The starting design is a 64-residue minibinder set against a tail fiber assembly protein from Leminorella grimontii. The structures and binding effects described here are all computer predictions, not laboratory measurements.

Target sequence: MKYAIVNGQGIVENVVIADDTSAFDITGLYVVEVDAAGPGWIYQDGKFSPPPEPELTGAELHVAAEGEKLARLQAANVIIAMLADAVEFSMATPAEHQRYDEWRRYRVLLTRVDTAAVPVNWPLSPAE

Starting binder sequence: HLSREERRRIAEEIFRPSYPHFPLEYEETVYDKDGYVIAEIDATAYRLDGTPVFKERLTIIEPQ

The binder's third strand lies alongside the target's N14–I17 strand, with T59 and I61 forming backbone hydrogen bonds to it. Binder helix residues F15 and S18 meet target P39 and W41, respectively, and the following loop, P20–F22, lies against target E53–L56. In another binder loop, R47 and L48 reach target E60. Each variant below adds mutations to the baseline, the best binder so far.

What happens with Y19F/F22D/V53S/T59S?

Prediction: The variant ranks far lower, and no reliable binding pose emerges. In the baseline, binder F22 and V53 both rest against target P54, with F22 also covering target L56. Aspartate and serine are poor partners for these nonpolar side chains and may undo that patch, though any of the mutations could contribute.

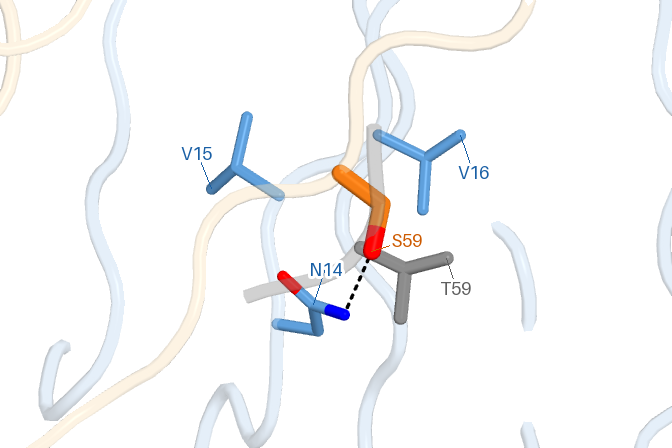
T59S beside target N14, V15 and V16, with the old side chain in gray, the new one in orange and target residues in blue. Dashes in these pictures mark polar contacts in a single prediction; the text goes by what most predictions agree on, which may be fewer bonds.

How does F22E/L48G fare?

Prediction: It is expected to be a much weaker binder, again with no dependable pose. Glutamate replaces the ring that covered target P54 and L56, bringing negative charge near target E53. Glycine removes the side chain that leaned on target A59 and E60 and may loosen the binder loop. Either could be responsible.

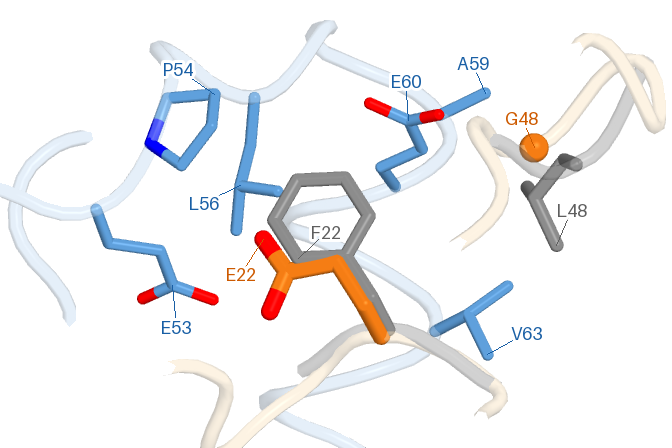
L48G and F22E laid onto the earlier design's pose, with target E53, P54, L56, A59, E60 and V63.

What does Y19F do by itself?

Prediction: It is predicted to boost binding and becomes the baseline. Binder Y19 had no consistent target contact, whereas F19 settles against target P54. Dropping the hydroxyl probably lets the ring sit more comfortably in this nonpolar spot. The gain comes even though binder S18 loses its hydrogen bond to target W41.

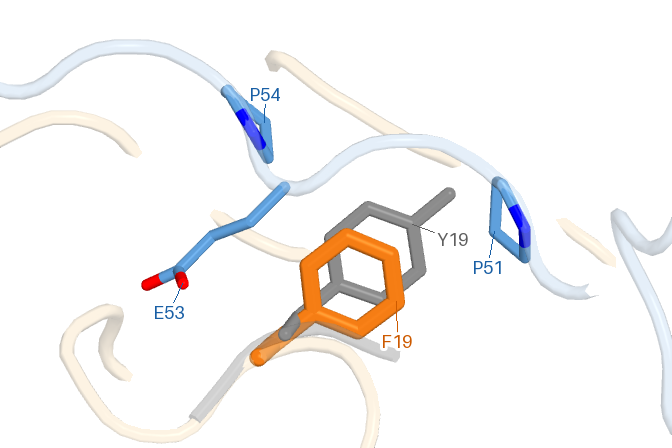
Y19F with target P51, E53 and P54.

What about P63H, near the binder's C-terminus?

Prediction: The ranking is essentially unchanged, so the baseline stays. Proline only grazed target D19, and histidine finds no lasting partner. This position appears to lie at the fringe of the interface.

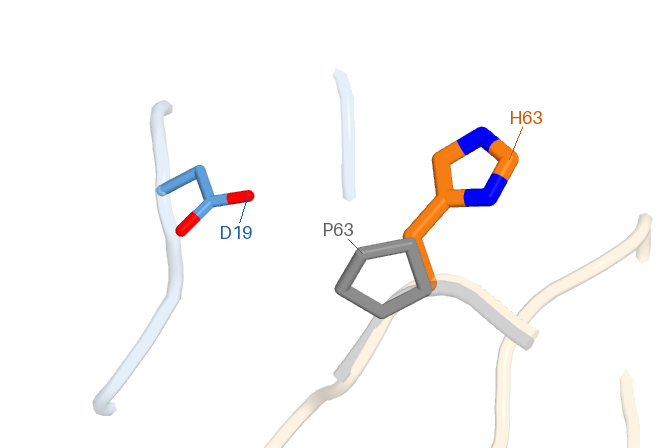
P63H near target D19.

How does the binder's third strand respond to T59F?

Prediction: The variant comes out behind. Phenylalanine keeps the backbone hydrogen bonds to target V15 and I17 and lies against target N14 and V16, but it cannot make threonine's side-chain hydrogen bond to N14. Meanwhile, binder S18 regains its bond to target W41. With changes in both directions, the contacts do not clearly explain the decline.

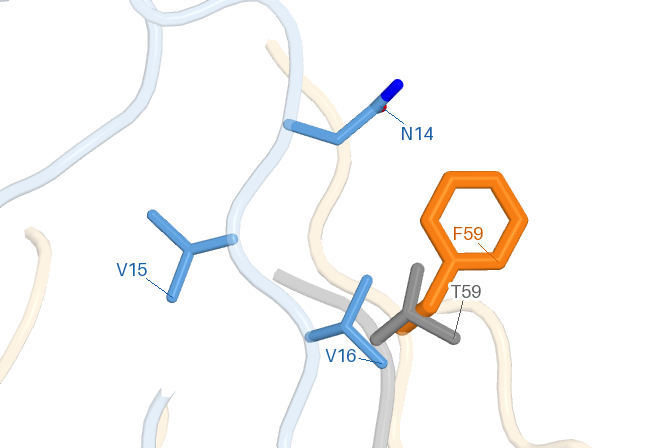
T59F with target N14, V15 and V16.

What is the effect of F15W/L48V/R57E/I61P?

Prediction: The set is predicted to diminish binding sharply, and the complex cannot be placed with confidence. I61P is a natural suspect. Isoleucine paired its backbone with target I17 and nestled against target V16, A23 and F24, while proline lacks an amide hydrogen and tends to disrupt strands. The other mutations alter contacts with target P39, E60 and N14, so the cause remains open.

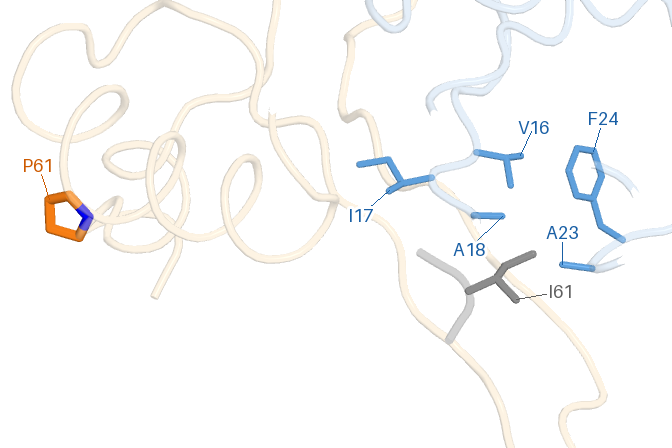
I61P laid onto the earlier design's pose, with target V16, I17, A18, A23 and F24.

Where does F19L/R47H/E56N/I61F land?

Prediction: It ranks lower. Binder L19 still meets target P54, N56 still meets target P39, and F61 extends its position's reach to target A18. H47 hydrogen-bonds to target E60 but gives up arginine's salt bridge there and its bond to the backbone of target E55. That is a plausible cost, although binder T59 also slips away from target V16.

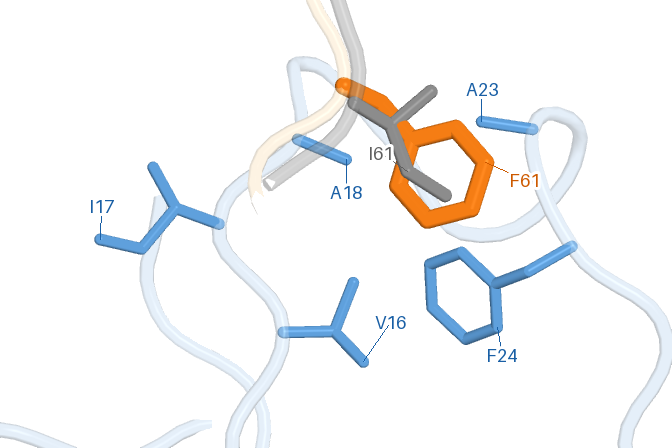
I61F with target V16, I17, A18, A23 and F24.

What follows from P23I/E56G?

Prediction: The pair comes out ahead and is carried into the new baseline. Binder position 23 has no regular target contact before or after. Glutamate 56 lay against target P39 and G40, whereas glycine only brushes P39, and binder F54 now reaches that proline. Removing the glutamate may make room for the aromatic ring, but an indirect effect of P23I is also possible.

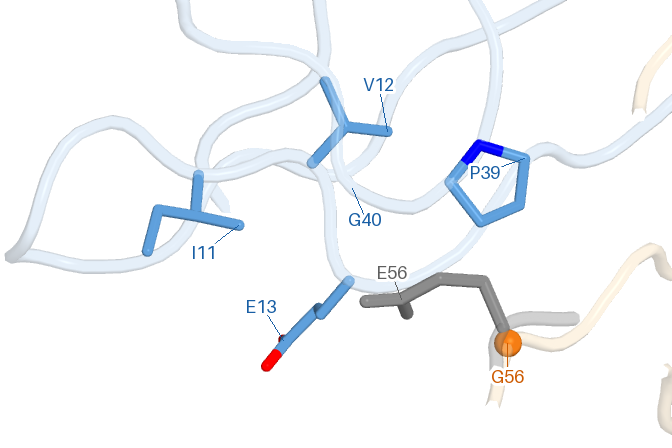
E56G with target I11, V12, E13, P39 and G40.

Does L48I make a difference?

Prediction: It ranks about level and is not kept. Binder L48 touched target E60 and V63 and made a backbone hydrogen bond to E60. Isoleucine loses that bond and shifts its contacts to target A59 and E60, suggesting some freedom in how this loop residue sits.

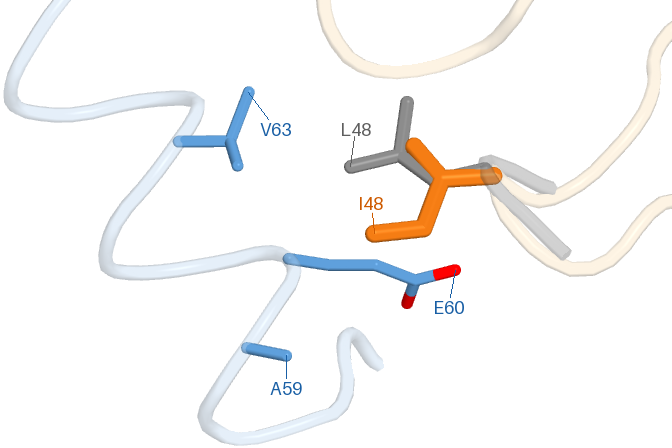
L48I with target A59, E60 and V63.

How does Y36H/I60L compare?

Prediction: Expected binding is much the same, and the baseline stands. In the binder's second strand, histidine only skims target A23, where tyrosine made fuller contact. Leucine preserves the nonpolar contact with target I17. Binder I14 and I61 pick up contacts with target P39 and A18, respectively, without a net benefit.

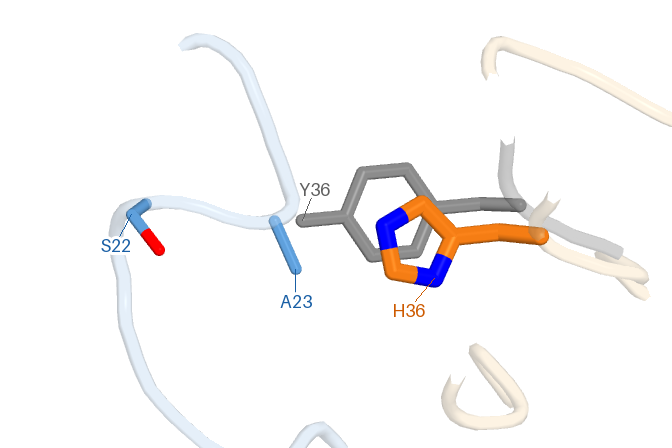
Y36H with target S22 and A23.

What does T59F do now that the baseline carries P23I/E56G?

Prediction: This time it ranks about even, and it is not adopted. The ring again trades the hydrogen bond to target N14 for surface contact, with the backbone pairing intact. Nearby, binder R57 loses touch with target N14 and I61 with target A23. The mutation's effect seems to depend on the rest of the binder, in a way the contacts do not explain.

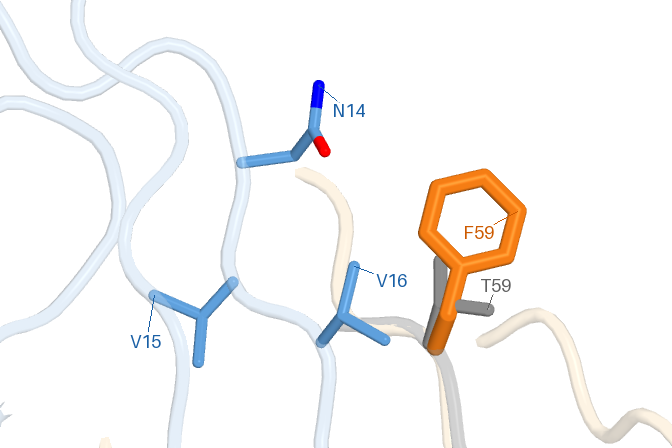
T59F on this baseline, with target N14, V15 and V16.

What comes of F19M/I61T?

Prediction: The variant falls far behind. Binder M19 still touches target P54. T61 keeps the backbone pairing with target I17 and adds a side-chain hydrogen bond to that backbone, but loses isoleucine's contacts with target V16, A23 and F24. The new bond probably cannot make up for uncovering this hydrophobic patch, though F19M may share in the loss.

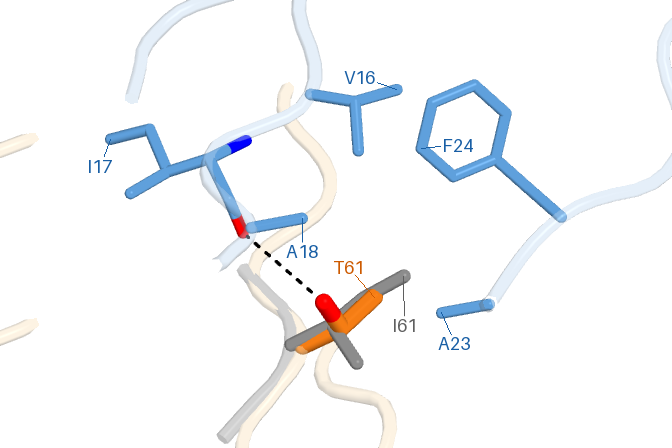
I61T with target V16, I17, A18, A23 and F24.

How is F19Y/F22E/Y36K/G56E expected to bind?

Prediction: Far more weakly, with no trustworthy pose. F19Y and G56E reverse mutations from the earlier gains, while F22E again puts a charge where a ring covered target P54 and L56. Together they may spoil the binder's fit against the target's prolines. The part played by Y36K, next to target A23, cannot be separated here.

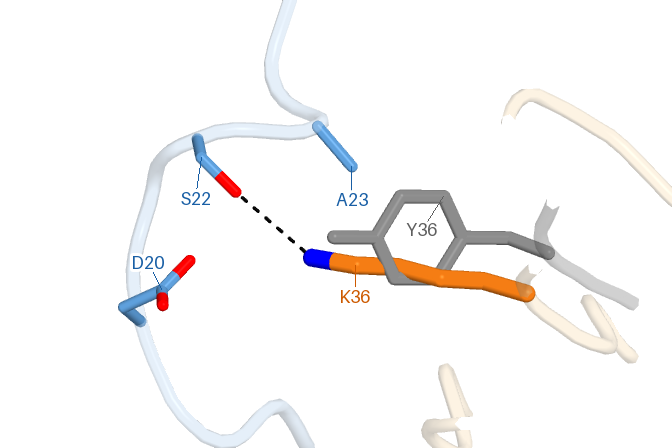
Y36K with target D20, S22 and A23.

What changes with T59V?

Prediction: The ranking hardly moves, and the baseline is retained. Valine has threonine's branched shape without its hydroxyl. It keeps the backbone bonds to target V15 and I17 and the contact with target V16, so the lost hydrogen bond to target N14 appears dispensable here.

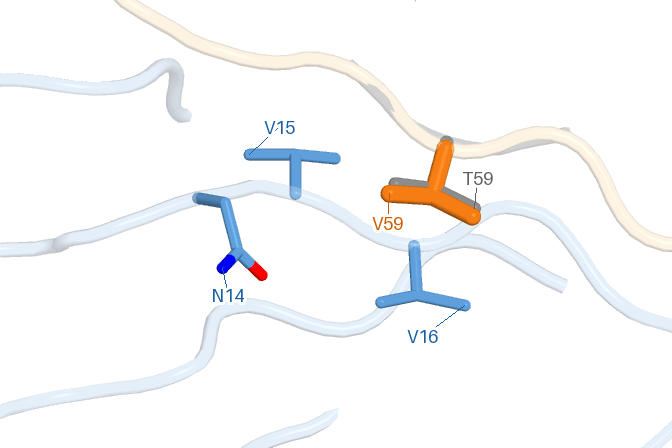
T59V with target N14, V15 and V16.

And R47V, in the binder loop facing target E60?

Prediction: This single mutation is predicted to diminish binding greatly. Valine still touches target E60, but it can neither form the salt bridge nor hydrogen-bond to the backbone of target E55. Binder P20, H21 and L48 also lose interactions with the target, and small gains along the third strand do not compensate. The long, positively charged arginine appears to anchor this side of the interface.

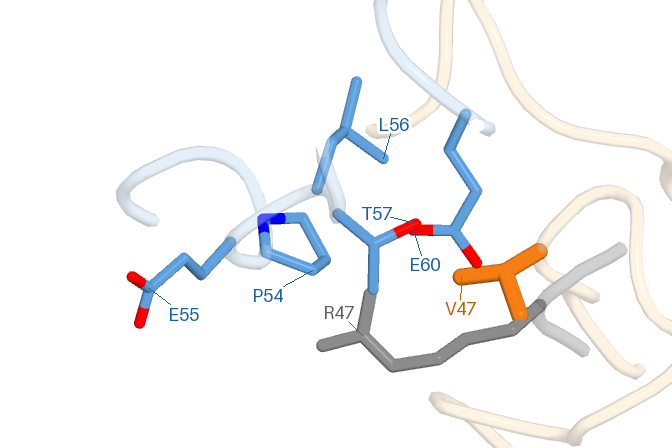
R47V with target P54, E55, L56, T57 and E60.

How does Y36K behave alone?

Prediction: It comes out roughly tied and is left aside. Lysine touches target A23 as tyrosine did, presumably through the nonpolar part of its side chain. It is therefore unlikely to have driven the large drop in the earlier variant containing it.

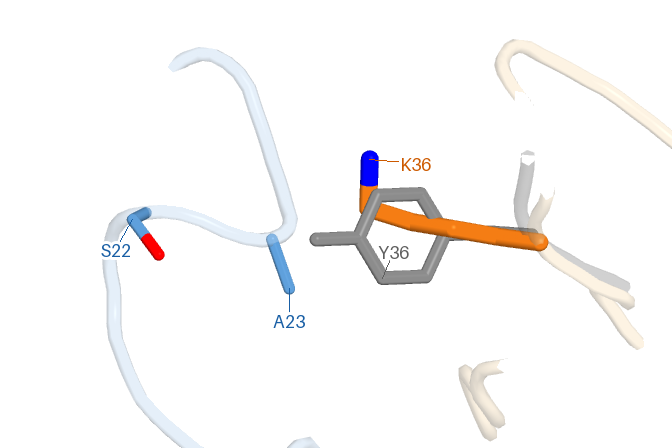
Y36K with target S22 and A23.

What is the outcome of S18Y/L48W/L58F/T59N?

Prediction: The variant is expected to be a weaker binder. Y18 lies against target W41 and P50, replacing serine's hydrogen bond to W41 and contact with target P51. W48 loses the backbone bond to target E60, F58 still meets target V15 and I17, and N59 keeps the strand pairing without a bond to target N14. The added bulk may shift the binder, since its H21 also leaves target A64, but no single cause stands out.

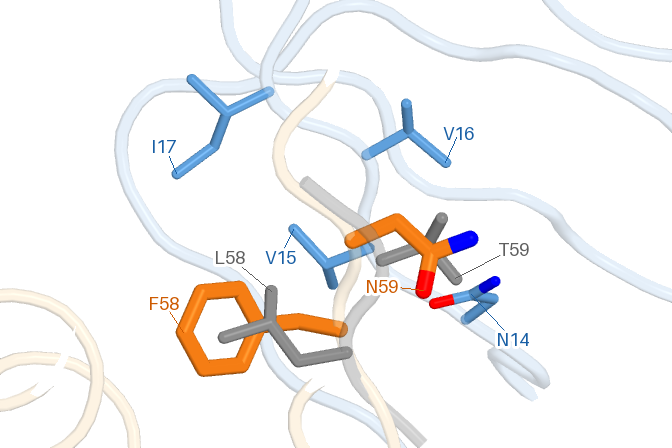
T59N and L58F with target N14, V15, V16 and I17.

What about S18V/L48H/L58I/T59F, at the same positions?

Prediction: This combination ranks higher and becomes the baseline. Binder V18 fits against target W41 and P51, and I58 reaches target P39 as well as V15 and I17. F59 lies over target N14 and V16, while H48 makes only glancing contact with target E60. Several hydrogen bonds disappear, so better nonpolar fit may account for the gain. T59F alone never helped, and none of the other mutations is tested singly.

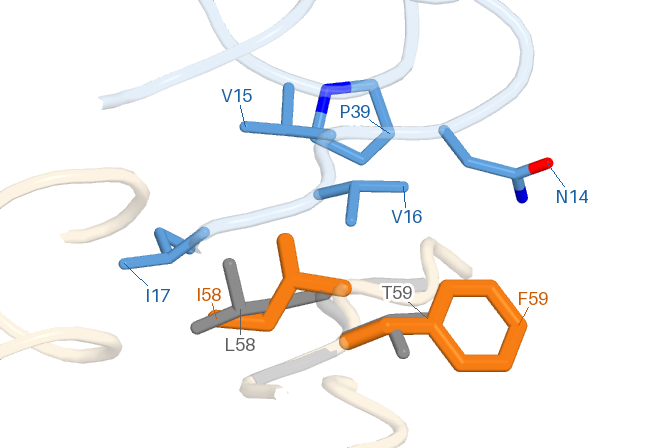
T59F and L58I with target N14, V15, V16, I17 and P39.

How does F22E/H48L/V53T/G56D turn out?

Prediction: It ranks far lower and yields no convincing pose. Binder F22 had spanned target E53, P54 and L56, with V53 also against P54. Both become more polar, and G56D adds an acid near target P39. H48L restores a residue that earlier baselines accommodated, so the other mutations are likelier causes.

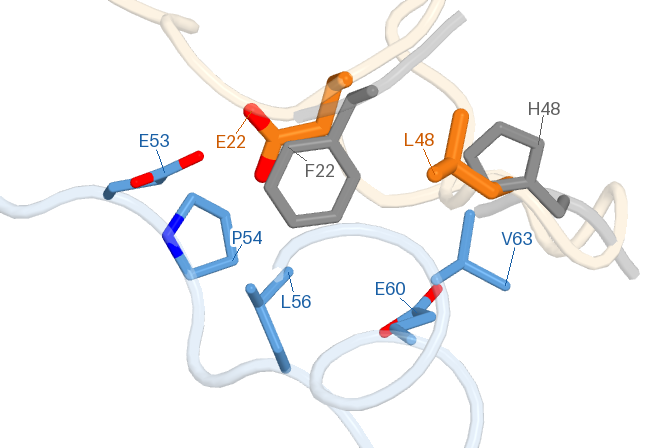
F22E and H48L laid onto the earlier design's pose, with target E53, P54, L56, E60 and V63.

The best design overall carries S18V/Y19F/P23I/L48H/E56G/L58I/T59F. It ranks far above the starting design, and its interface is predicted with confidence.

Final binder sequence: HLSREERRRIAEEIFRPVFPHFILEYEETVYDKDGYVIAEIDATAYRHDGTPVFKGRIFIIEPQ

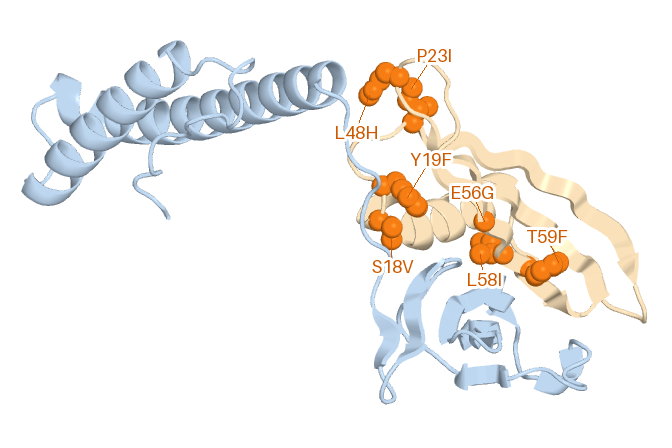
The final complex, with the target in pale blue, the binder in pale orange and side chains that differ from the start as orange spheres.

What does this target want from a binder?

The predictions favor a strand that pairs with target V15 and I17 through the backbone of binder positions 59 and 61. Hydrophobic side chains at binder 58, 60 and 61 suit the target's V15–I17 stretch and F24, and variants with proline or threonine at 61 rank far lower. Binder 59 can do without its hydroxyl.

They also favor nonpolar cover for the target's prolines: binder F19, F22 and V53 around target P54, F15 and F54 at target P39, and a compact V18 at target W41 and P51. Phenylalanine at 19 is supported by a single mutation, whereas V18, I58 and G56 help only as far as their combinations show. Acidic residues at binder 22 are best avoided, since every variant with one loses its pose, although each carries other mutations too.

The clearest polar preference is for binder R47, which links target E60 and the backbone of target E55 and should not be traded for a short hydrophobic residue. Binder positions 36 and 63, and to a degree 48, appear more forgiving. Overall, the predictions favor an intact strand pairing, well-fitted hydrophobic side chains and an arginine facing target E60.